# Designing an antibody against a Roadblock/LAMTOR2 domain

An arginine stands on a helix beside a run of strand residues. Together with the neighbouring loops, they form the site studied here, on a Roadblock/LAMTOR2 domain-containing protein from Candidatus Poseidoniales. The binder is an antibody Fv with a heavy and a light chain.

Target sequence: MRANAYSPPTSPRNVIERLMRPLVSLDDVISLTVFEHDGFVIYQSENNSNHTAHQLGRWIELLSTVADTKNLTLVLENGHIILRKEKKFNVVLDLTRQANLGRARQTLEDCINELL

Starting design: VH: QVQLVQSGAEVKKPGASVKVSCKASGYTSTNDFSHWVRQAPGQGLEWMGTISVNSGKTNYAQKFQGRVSMTRDTSTSTVYMELSSLRYEDTAVYYCARANDDHLIIYYGIPFGYLEYWGQGTLVTVSS VL: QSVLTQPASVSGSPGQSITISCTGTSSDVVDLNLVSWYQQHPGKAPKLMIYEVSMRPSGVSSRFSGSKSGNTASLTISGLQAEDEADYYCFSLAGPGDLVFGGGTKLTVL

The predicted pose of the binder on its target:
Amino acid sequence: MRANAYSPPTSPRNVIERLMRPLVSLDDVISLTVFEHDGFVIYQSENNSNHTAHQLGRWIELLSTVADTKNLTLVLENGHIILRKEKKFNVVLDLTRQANLGRARQTLEDCINELL
Amino acid sequence: QVQLVQSGAEVKKPGASVKVSCKASGYTSTNDFSHWVRQAPGQGLEWMGTISVNSGKTNYAQKFQGRVSMTRDTSTSTVYMELSSLRYEDTAVYYCARANDDHLIIYYGIPFGYLEYWGQGTLVTVSS
Amino acid sequence: QSVLTQPASVSGSPGQSITISCTGTSSDVVDLNLVSWYQQHPGKAPKLMIYEVSMRPSGVSSRFSGSKSGNTASLTISGLQAEDEADYYCFSLAGPGDLVFGGGTKLTVL
Repeated sequence: MRANAYSPPTSPRNVIERLMRPLVSLDDVISLTVFEHDGFVIYQSENNSNHTAHQLGRWIELLSTVADTKNLTLVLENGHIILRKEKKFNVVLDLTRQANLGRARQTLEDCINELL
Repeated sequence: QVQLVQSGAEVKKPGASVKVSCKASGYTSTNDFSHWVRQAPGQGLEWMGTISVNSGKTNYAQKFQGRVSMTRDTSTSTVYMELSSLRYEDTAVYYCARANDDHLIIYYGIPFGYLEYWGQGTLVTVSS
Repeated sequence: QSVLTQPASVSGSPGQSITISCTGTSSDVVDLNLVSWYQQHPGKAPKLMIYEVSMRPSGVSSRFSGSKSGNTASLTISGLQAEDEADYYCFSLAGPGDLVFGGGTKLTVL
């Protein structure tokens, strides 16, 4: 069995980038970061990196309160953050204040289901 | 699966207090907030407040500050709402409600959830 | 007096589509991005029909849809049926830690 992150001759970043394109292409998505449970970044969208190793550590701590395959949504003054916990990785999705949270969450779900 | 069962109907006199219970079963969520909503006869729904089952922290609607007290007993998975200094206009059906555990939302540091699970309601009648 | 305003009543005939509105007094006070809609038949507890503007819970008919434009959220019921006759409430945030229902709309199916 091939490891879940890799395709020959491409890196896991290339596979994840292709599968996440529908989400990253939404107008109200600021950035998307896929990272392992220890904070190792697997993929980060080209829009901008807002997450240092320190910030990812904070997201990991917060996700410890969330069961696998569940979402945690933060509604903040400057925008929204959707955190998604999976068995082998995590996702942090930064959204503008105007984003449709339900549609963004559904698009994320659809993208993750393509991986699985 | 998730079931919320409330205590039975009550008849109280003006000036008394009432305490309504709501026992949860089948609930295994990280969203541990229980809400209380009331509905006077022929009237709309009115949100009263929220209690965290785990911490006991409460957040009350301004209208009820000073008259409402929400508590919980984690050993029995039961939350309580007590309304004091009852008036005739407090005659209503009182509902407990809890959010779906798949959609935890933190709104400006305050947990929020959609009210997917509802108790059967408890009629409280305030009458002389 | 709710900060979420709904019409007191709406009516339609079987098979028609109807829309129920929920208007916030100000975008600074009400956050309709988190609006949810509840159906209540007489003597019954409310039932969640729509959450986060447009999302349907499992088991809710696709005849129910939600949308938002500006400070107004809308619940649309297509293919109206007699069983849809009920009261409908919007629910959302009215500032940090303050949750509010709209005044409710009675739907009559003629």

Every structure and every effect on binding described here is computed, and none is measured. Numbering runs sequentially along each chain. Antibody residues are labelled heavy or light, and unlabelled residues belong to the target.

At the start, heavy CDR-H3 pairs its backbone with the target strand at T73 and V75. Light CDR-L2 faces the helix carrying that arginine, R105, while light CDR-L1 reaches V75 and R97. Each mutant is built on the best design so far and compared with it.

## 1. Light position 52

Would E to K at position 52 of the light chain disrupt binding? Yes, predicted binding is worse, although the model cannot place this mutant reliably.

In CDR-L2, light E52 lies against L101 and R105 and forms a salt bridge with the arginine. Lysine would put a positive charge beside another, a likely cause of the loss, but its actual contacts are uncertain. The glutamate stays.

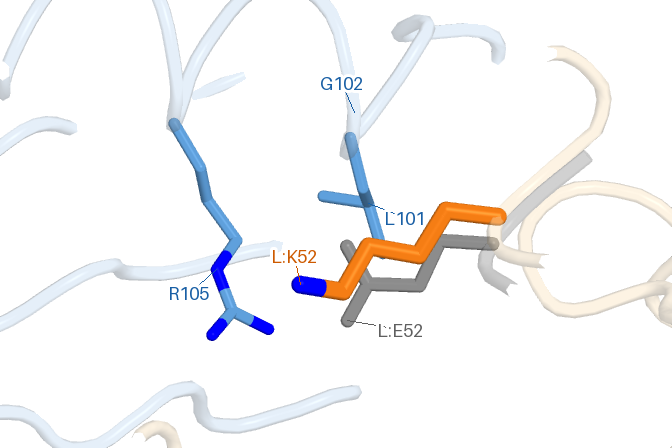
E to K at light position 52 near L101, G102 and R105, with the old side chain gray, the new one orange and target residues blue. Dashes in these pictures mark polar contacts in a single prediction; some don't hold up in repeat predictions, and the text doesn't count them.

## 2. Heavy position 101

Could D to P at position 101 of the heavy chain weaken the interaction? Unlikely; it is predicted to strengthen it greatly.

Heavy D101, in CDR-H3, only grazes K70. With proline, the backbone here hydrogen bonds to T69, and heavy N31 also gains a bond to T69. Proline restricts backbone rotation, so it may hold the loop in a shape that suits the target. The mutation is carried forward.

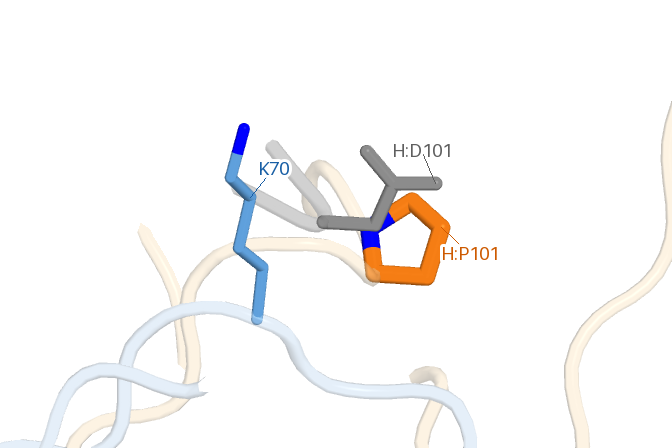
D to P at heavy position 101, shown with K70.

## 3. Heavy position 30

How does binding respond to T to M at position 30 of the heavy chain? In the prediction, it is essentially unchanged.

Heavy T30, in CDR-H1, hydrogen bonds to D68. Methionine has no hydroxyl and just brushes that residue. The bond seems to be worth little, perhaps because water can replace it. Threonine is retained.

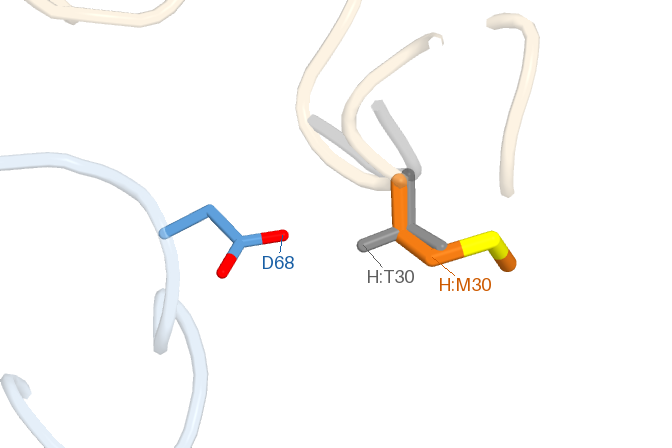
T to M at heavy position 30, shown with D68.

## 4. Heavy position 108

Is Y to F at position 108 of the heavy chain something you would regret ordering? Not really; modelled binding stays about the same.

Either residue at this CDR-H3 position pairs its backbone with V75 and rests against L76 and E77. The tyrosine hydroxyl therefore appears dispensable in this design. With nothing gained, tyrosine stays.

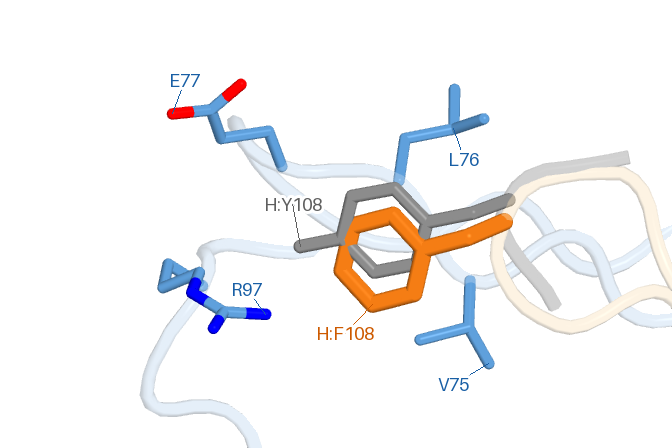
Y to F at heavy position 108, shown with V75, L76, E77 and R97.

## 5. Heavy position 29

Is S to D at position 29 of the heavy chain tolerated? Yes, with predicted affinity about level.

Serine and aspartate both make only glancing contact with D68 from CDR-H1, probably too little for the added negative charge to matter. Elsewhere, heavy D102 settles against K70 and light E52 loses touch with L101. The mutation is set aside.

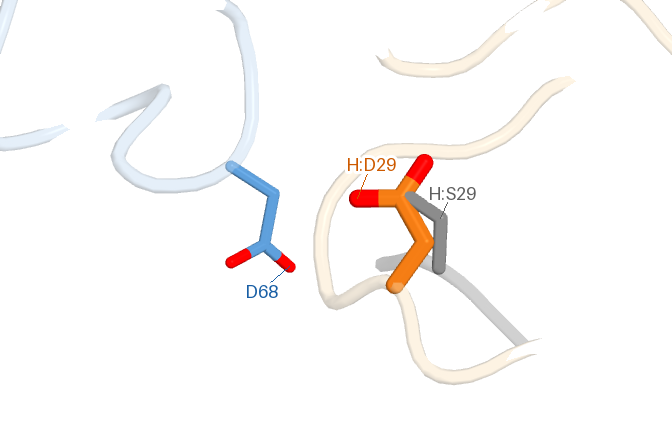
S to D at heavy position 29, shown with D68.

## 6. Heavy position 102

Does D to Y at position 102 of the heavy chain reduce the antibody's hold? Yes, the computed hold is weaker.

Heavy D102, in CDR-H3, pairs backbone to backbone with K70 and N71, and its backbone makes a further hydrogen bond to N71. Tyrosine keeps the pairing but loses that further bond. A small acid may fit beside the positive K70 better than a bulky ring does. Aspartate remains.

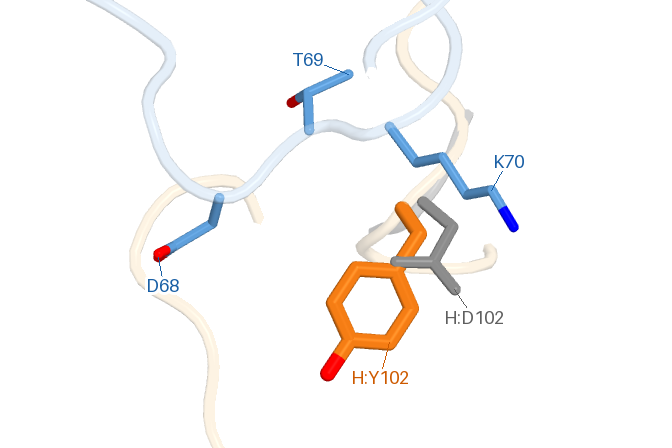
D to Y at heavy position 102, shown with D68, T69 and K70.

## 7. Heavy position 106

Would I to L at position 106 of the heavy chain disrupt binding? No, it enhances predicted binding.

Both isomers sit in CDR-H3 against L72 and L74, with their backbone bonded to T73 and V75. Heavy N31 even loses its bond to T69, so the contacts do not explain the gain. Leucine branches farther from the backbone and may fit this hydrophobic surface more comfortably. It joins the best design so far.

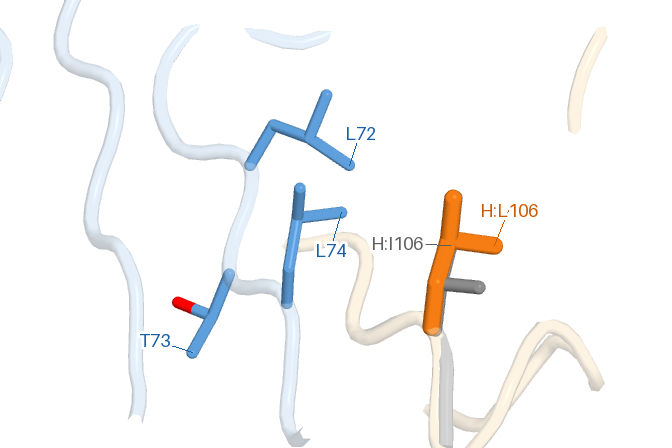
I to L at heavy position 106, shown with L72, T73 and L74.

## 8. Light position 55

Could M to L at position 55 of the light chain weaken the interaction? Unlikely; it is expected to stay similar.

Light M55, in CDR-L2, lies along the helix at G102, R105 and Q106. Leucine gives up Q106 but still covers G102 and R105, which suggests that a shorter hydrophobic side chain is enough. Methionine is kept.

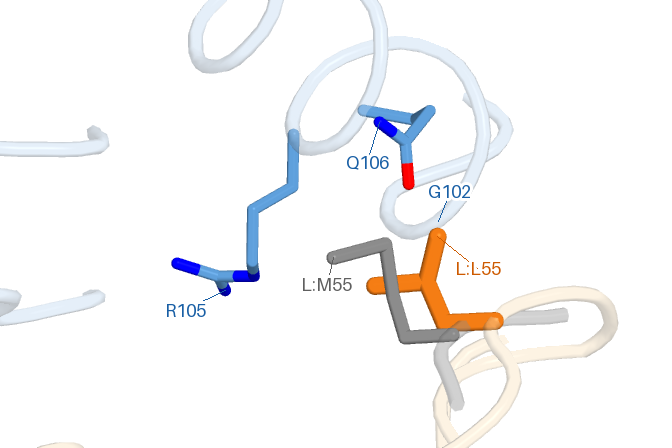
M to L at light position 55, shown with G102, R105 and Q106.

## 9. Light positions 35 and 55

What becomes of binding with V to L at position 35 and M to Q at position 55, both in the light chain? The model predicts impaired binding.

Light position 35, in CDR-L1, has no lasting contact with the target in either form. Glutamine at light 55 touches G102 but lets go of R105 and Q106. A polar amide may cover the helix poorly, though the other mutation could contribute by reshaping its loop. Neither is adopted.

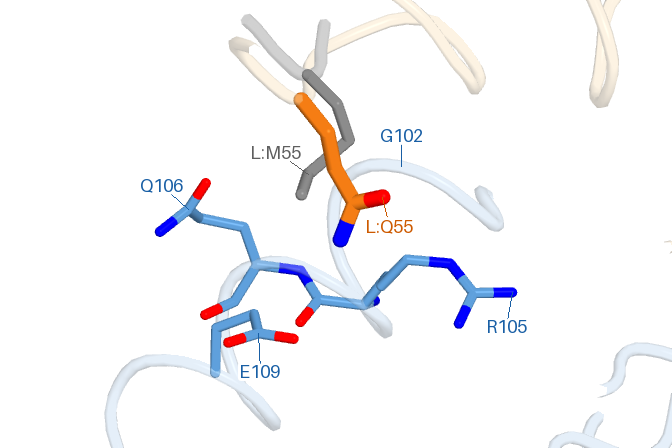
M to Q at light position 55, shown with G102, R105, Q106 and E109.

## 10. Light position 55

Would you regret ordering M to E at position 55 of the light chain? Probably; predicted binding gets much worse.

Like glutamine, glutamate keeps only G102. In addition, light E52 stops packing against R105, and light N33 loses its bond to the A99 backbone. A nearby arginine does not guarantee that an acid will help. Taken together, the variants suggest that this spot prefers a nonpolar side chain, and methionine stays.

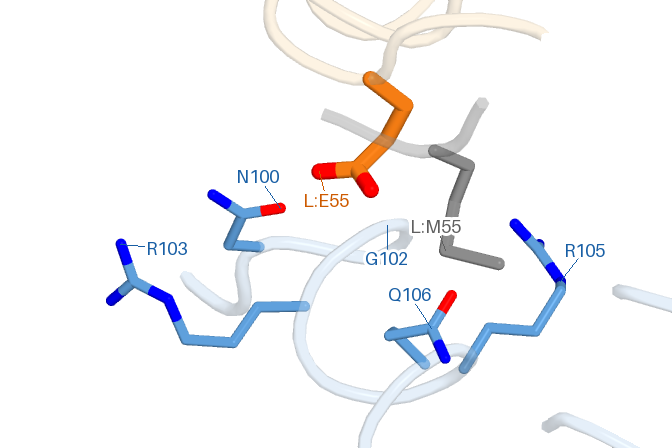
M to E at light position 55, shown with N100, G102, R103, R105 and Q106.

## 11. Light position 98

Is D to N at position 98 of the light chain tolerated? Yes, computed affinity hardly moves.

Neither side chain at this CDR-L3 position engages the target consistently, which is probably why removing the charge makes so little difference. The design keeps aspartate.

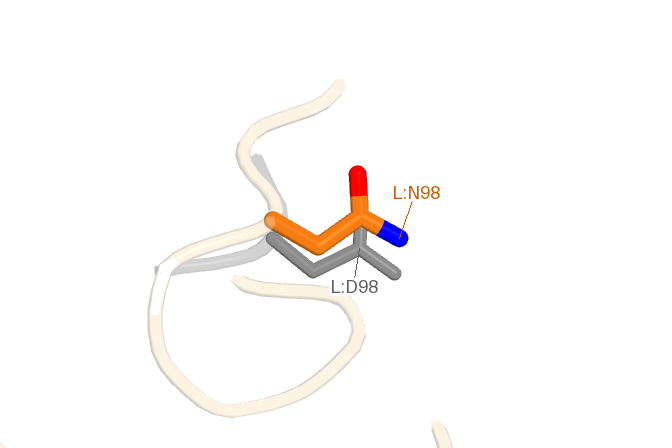
D to N at light position 98, with no target residue near enough to draw.

## 12. Heavy positions 104 and 106

Do L to Q at position 104 and L to I at position 106, both in the heavy chain, loosen the antibody's hold? Yes, the predicted hold is far weaker.

Heavy L104, in CDR-H3, nestles against V66, T69 and L72. Glutamine preserves the backbone pairing with N71 and T73, but its side chain retains only T69, plausibly because an amide suits the hydrophobic residues poorly. Isoleucine at heavy 106 keeps the same contacts, yet it undoes an earlier gain, so both mutations may share the cost. Both leucines remain.

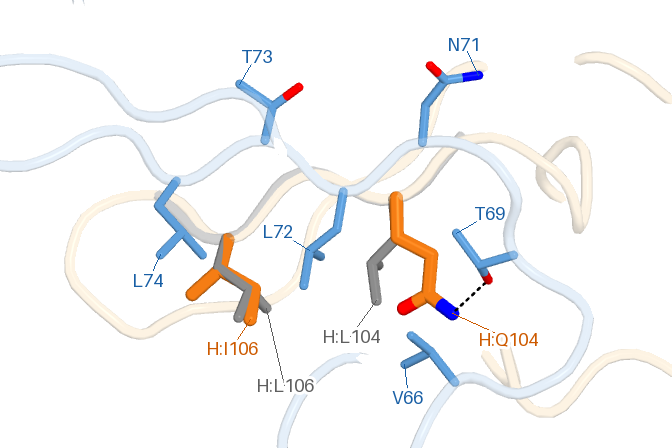
L to Q at heavy position 104 and L to I at heavy position 106, shown with V66, T69, N71, L72, T73 and L74.

## 13. Light position 33

Would N to R at position 33 of the light chain disrupt binding? No, modelled binding improves.

Light N33, in CDR-L1, bonds to the A99 backbone. The longer arginine instead hydrogen bonds to H80 and the L76 backbone, and lies against H80 and R97. These contacts seem to outweigh the like charge of R97.

Elsewhere, heavy Y108 gains a hydrogen bond to E77 and light S54 gains one to N100. Heavy T30 loses a backbone bond to D68, and heavy D102 loses its pairing with K70 and N71. The arginine is carried forward.

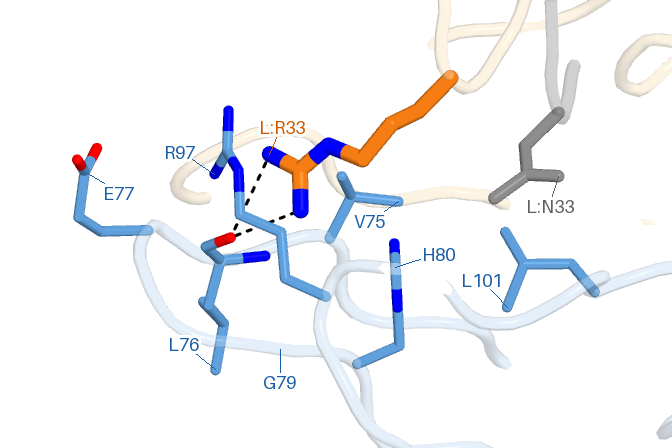
N to R at light position 33, shown with L76, H80, R97 and their neighbours.

## 14. Heavy position 114

Could Y to A at position 114 of the heavy chain weaken the interaction? Yes, the prediction is that it does.

Neither residue keeps in contact with the target, and light D31 actually gains a salt bridge to R97, so the contacts leave the loss unexplained. The ring may support CDR-H3 from within the antibody. Tyrosine is retained.

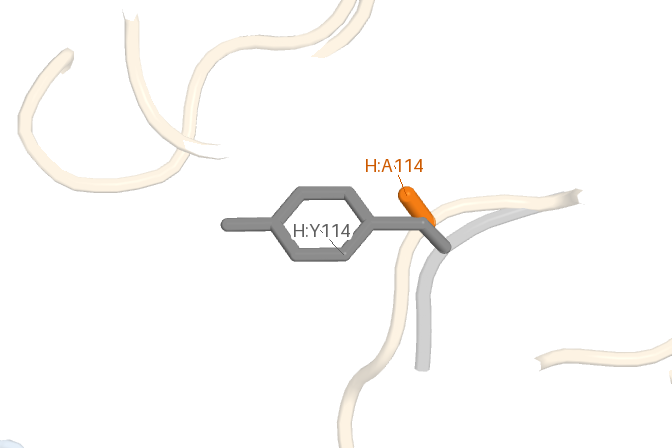
Y to A at heavy position 114, with no target residue near enough to draw.

## 15. Heavy positions 104 and 111

How does binding fare with L to F at position 104 and P to L at position 111, both in the heavy chain? It is predicted to improve.

At heavy 104, phenylalanine trades leucine's contacts with V66 and L72 for T69, and adds backbone pairing with N71 to that with T73. Heavy P111 makes no regular target contact, whereas its replacement lightly touches V66 and L72. Heavy D102 meets K70 and bonds to N71 again.

In exchange, heavy T30 loses its bond to D68, heavy L106 leaves L72, and heavy Y108 loses its pairing with V75. CDR-H3 appears to reseat, with nonpolar side chains still near the hydrophobic patch. Neither mutation can be credited alone, and both are kept.

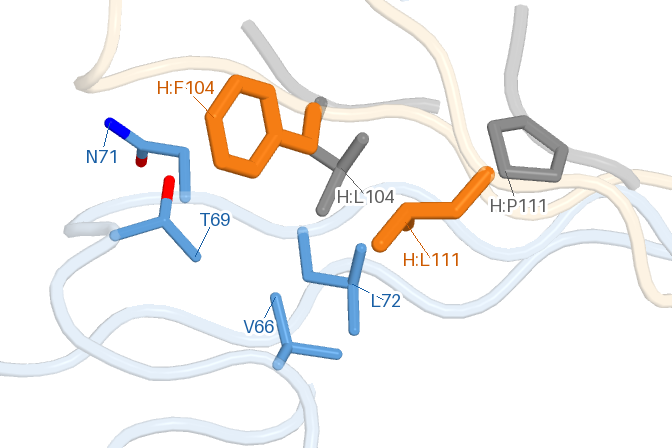
L to F at heavy position 104 and P to L at heavy position 111, shown with V66, T69, N71 and L72.

## 16. Heavy position 102

Is D to R at position 102 of the heavy chain an order you would regret? Probably; predicted binding falls sharply.

Arginine preserves the backbone bonds to N71 and adds one to T69, but loses aspartate's contact with K70. Repulsion from that lysine is a plausible cause. As with tyrosine, a large side chain replaces a small acid and fares worse despite continued backbone pairing. Aspartate stays.

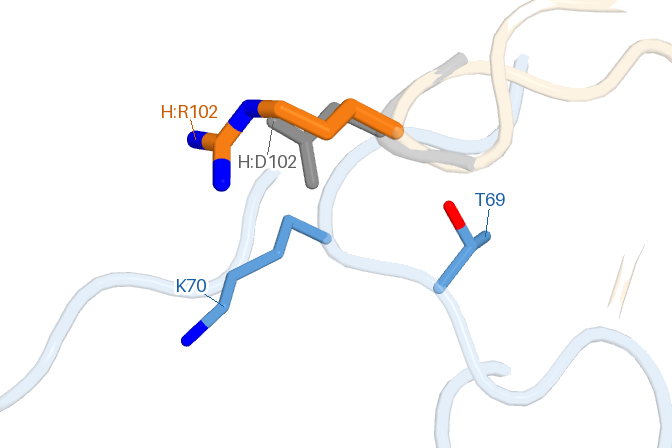
D to R at heavy position 102, shown with T69 and K70.

## What this target wants from a binder

The best design overall is mutant 15, which carries heavy P101, F104, L106 and L111 together with light R33. Its predicted binding is far better than that of the starting design, and its interface is modelled with confidence.

Final design: VH: QVQLVQSGAEVKKPGASVKVSCKASGYTSTNDFSHWVRQAPGQGLEWMGTISVNSGKTNYAQKFQGRVSMTRDTSTSTVYMELSSLRYEDTAVYYCARANPDHFILYYGILFGYLEYWGQGTLVTVSS VL: QSVLTQPASVSGSPGQSITISCTGTSSDVVDLRLVSWYQQHPGKAPKLMIYEVSMRPSGVSSRFSGSKSGNTASLTISGLQAEDEADYYCFSLAGPGDLVFGGGTKLTVL

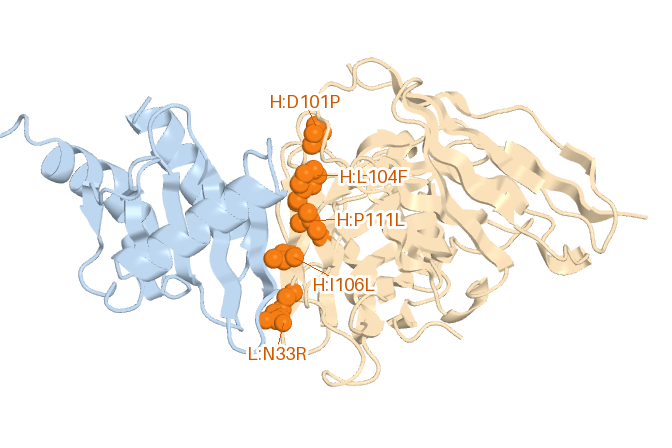
The final complex, with the target pale blue, the binder pale orange and side chains that differ from the start as orange spheres.

The predictions favor a CDR-H3 whose backbone pairs with the target at N71, T73 and V75. Along that loop, they favor proline at heavy 101 beside T69, a small acid at heavy 102 beside K70, and leucine at heavy 106 against L62 and L74. Hydrophobic residues suit heavy 104 and 111, though phenylalanine and leucine there are supported only as a pair. Heavy Y107 covers V75, and heavy Y108 reaches E77.

On the light chain, the models favor glutamate at 52 to meet R105, methionine or leucine at 55 to cover the helix, and arginine at 33 to reach L76 and H80.

They argue against positive charge at light 52, tyrosine or arginine at heavy 102, and alanine in place of heavy Y114. Glutamate at light 55 is also disfavored, as is glutamine there or at heavy 104, though glutamine appears only in double mutants. The changes tried at heavy 29 and 30 and light 98 make little predicted difference.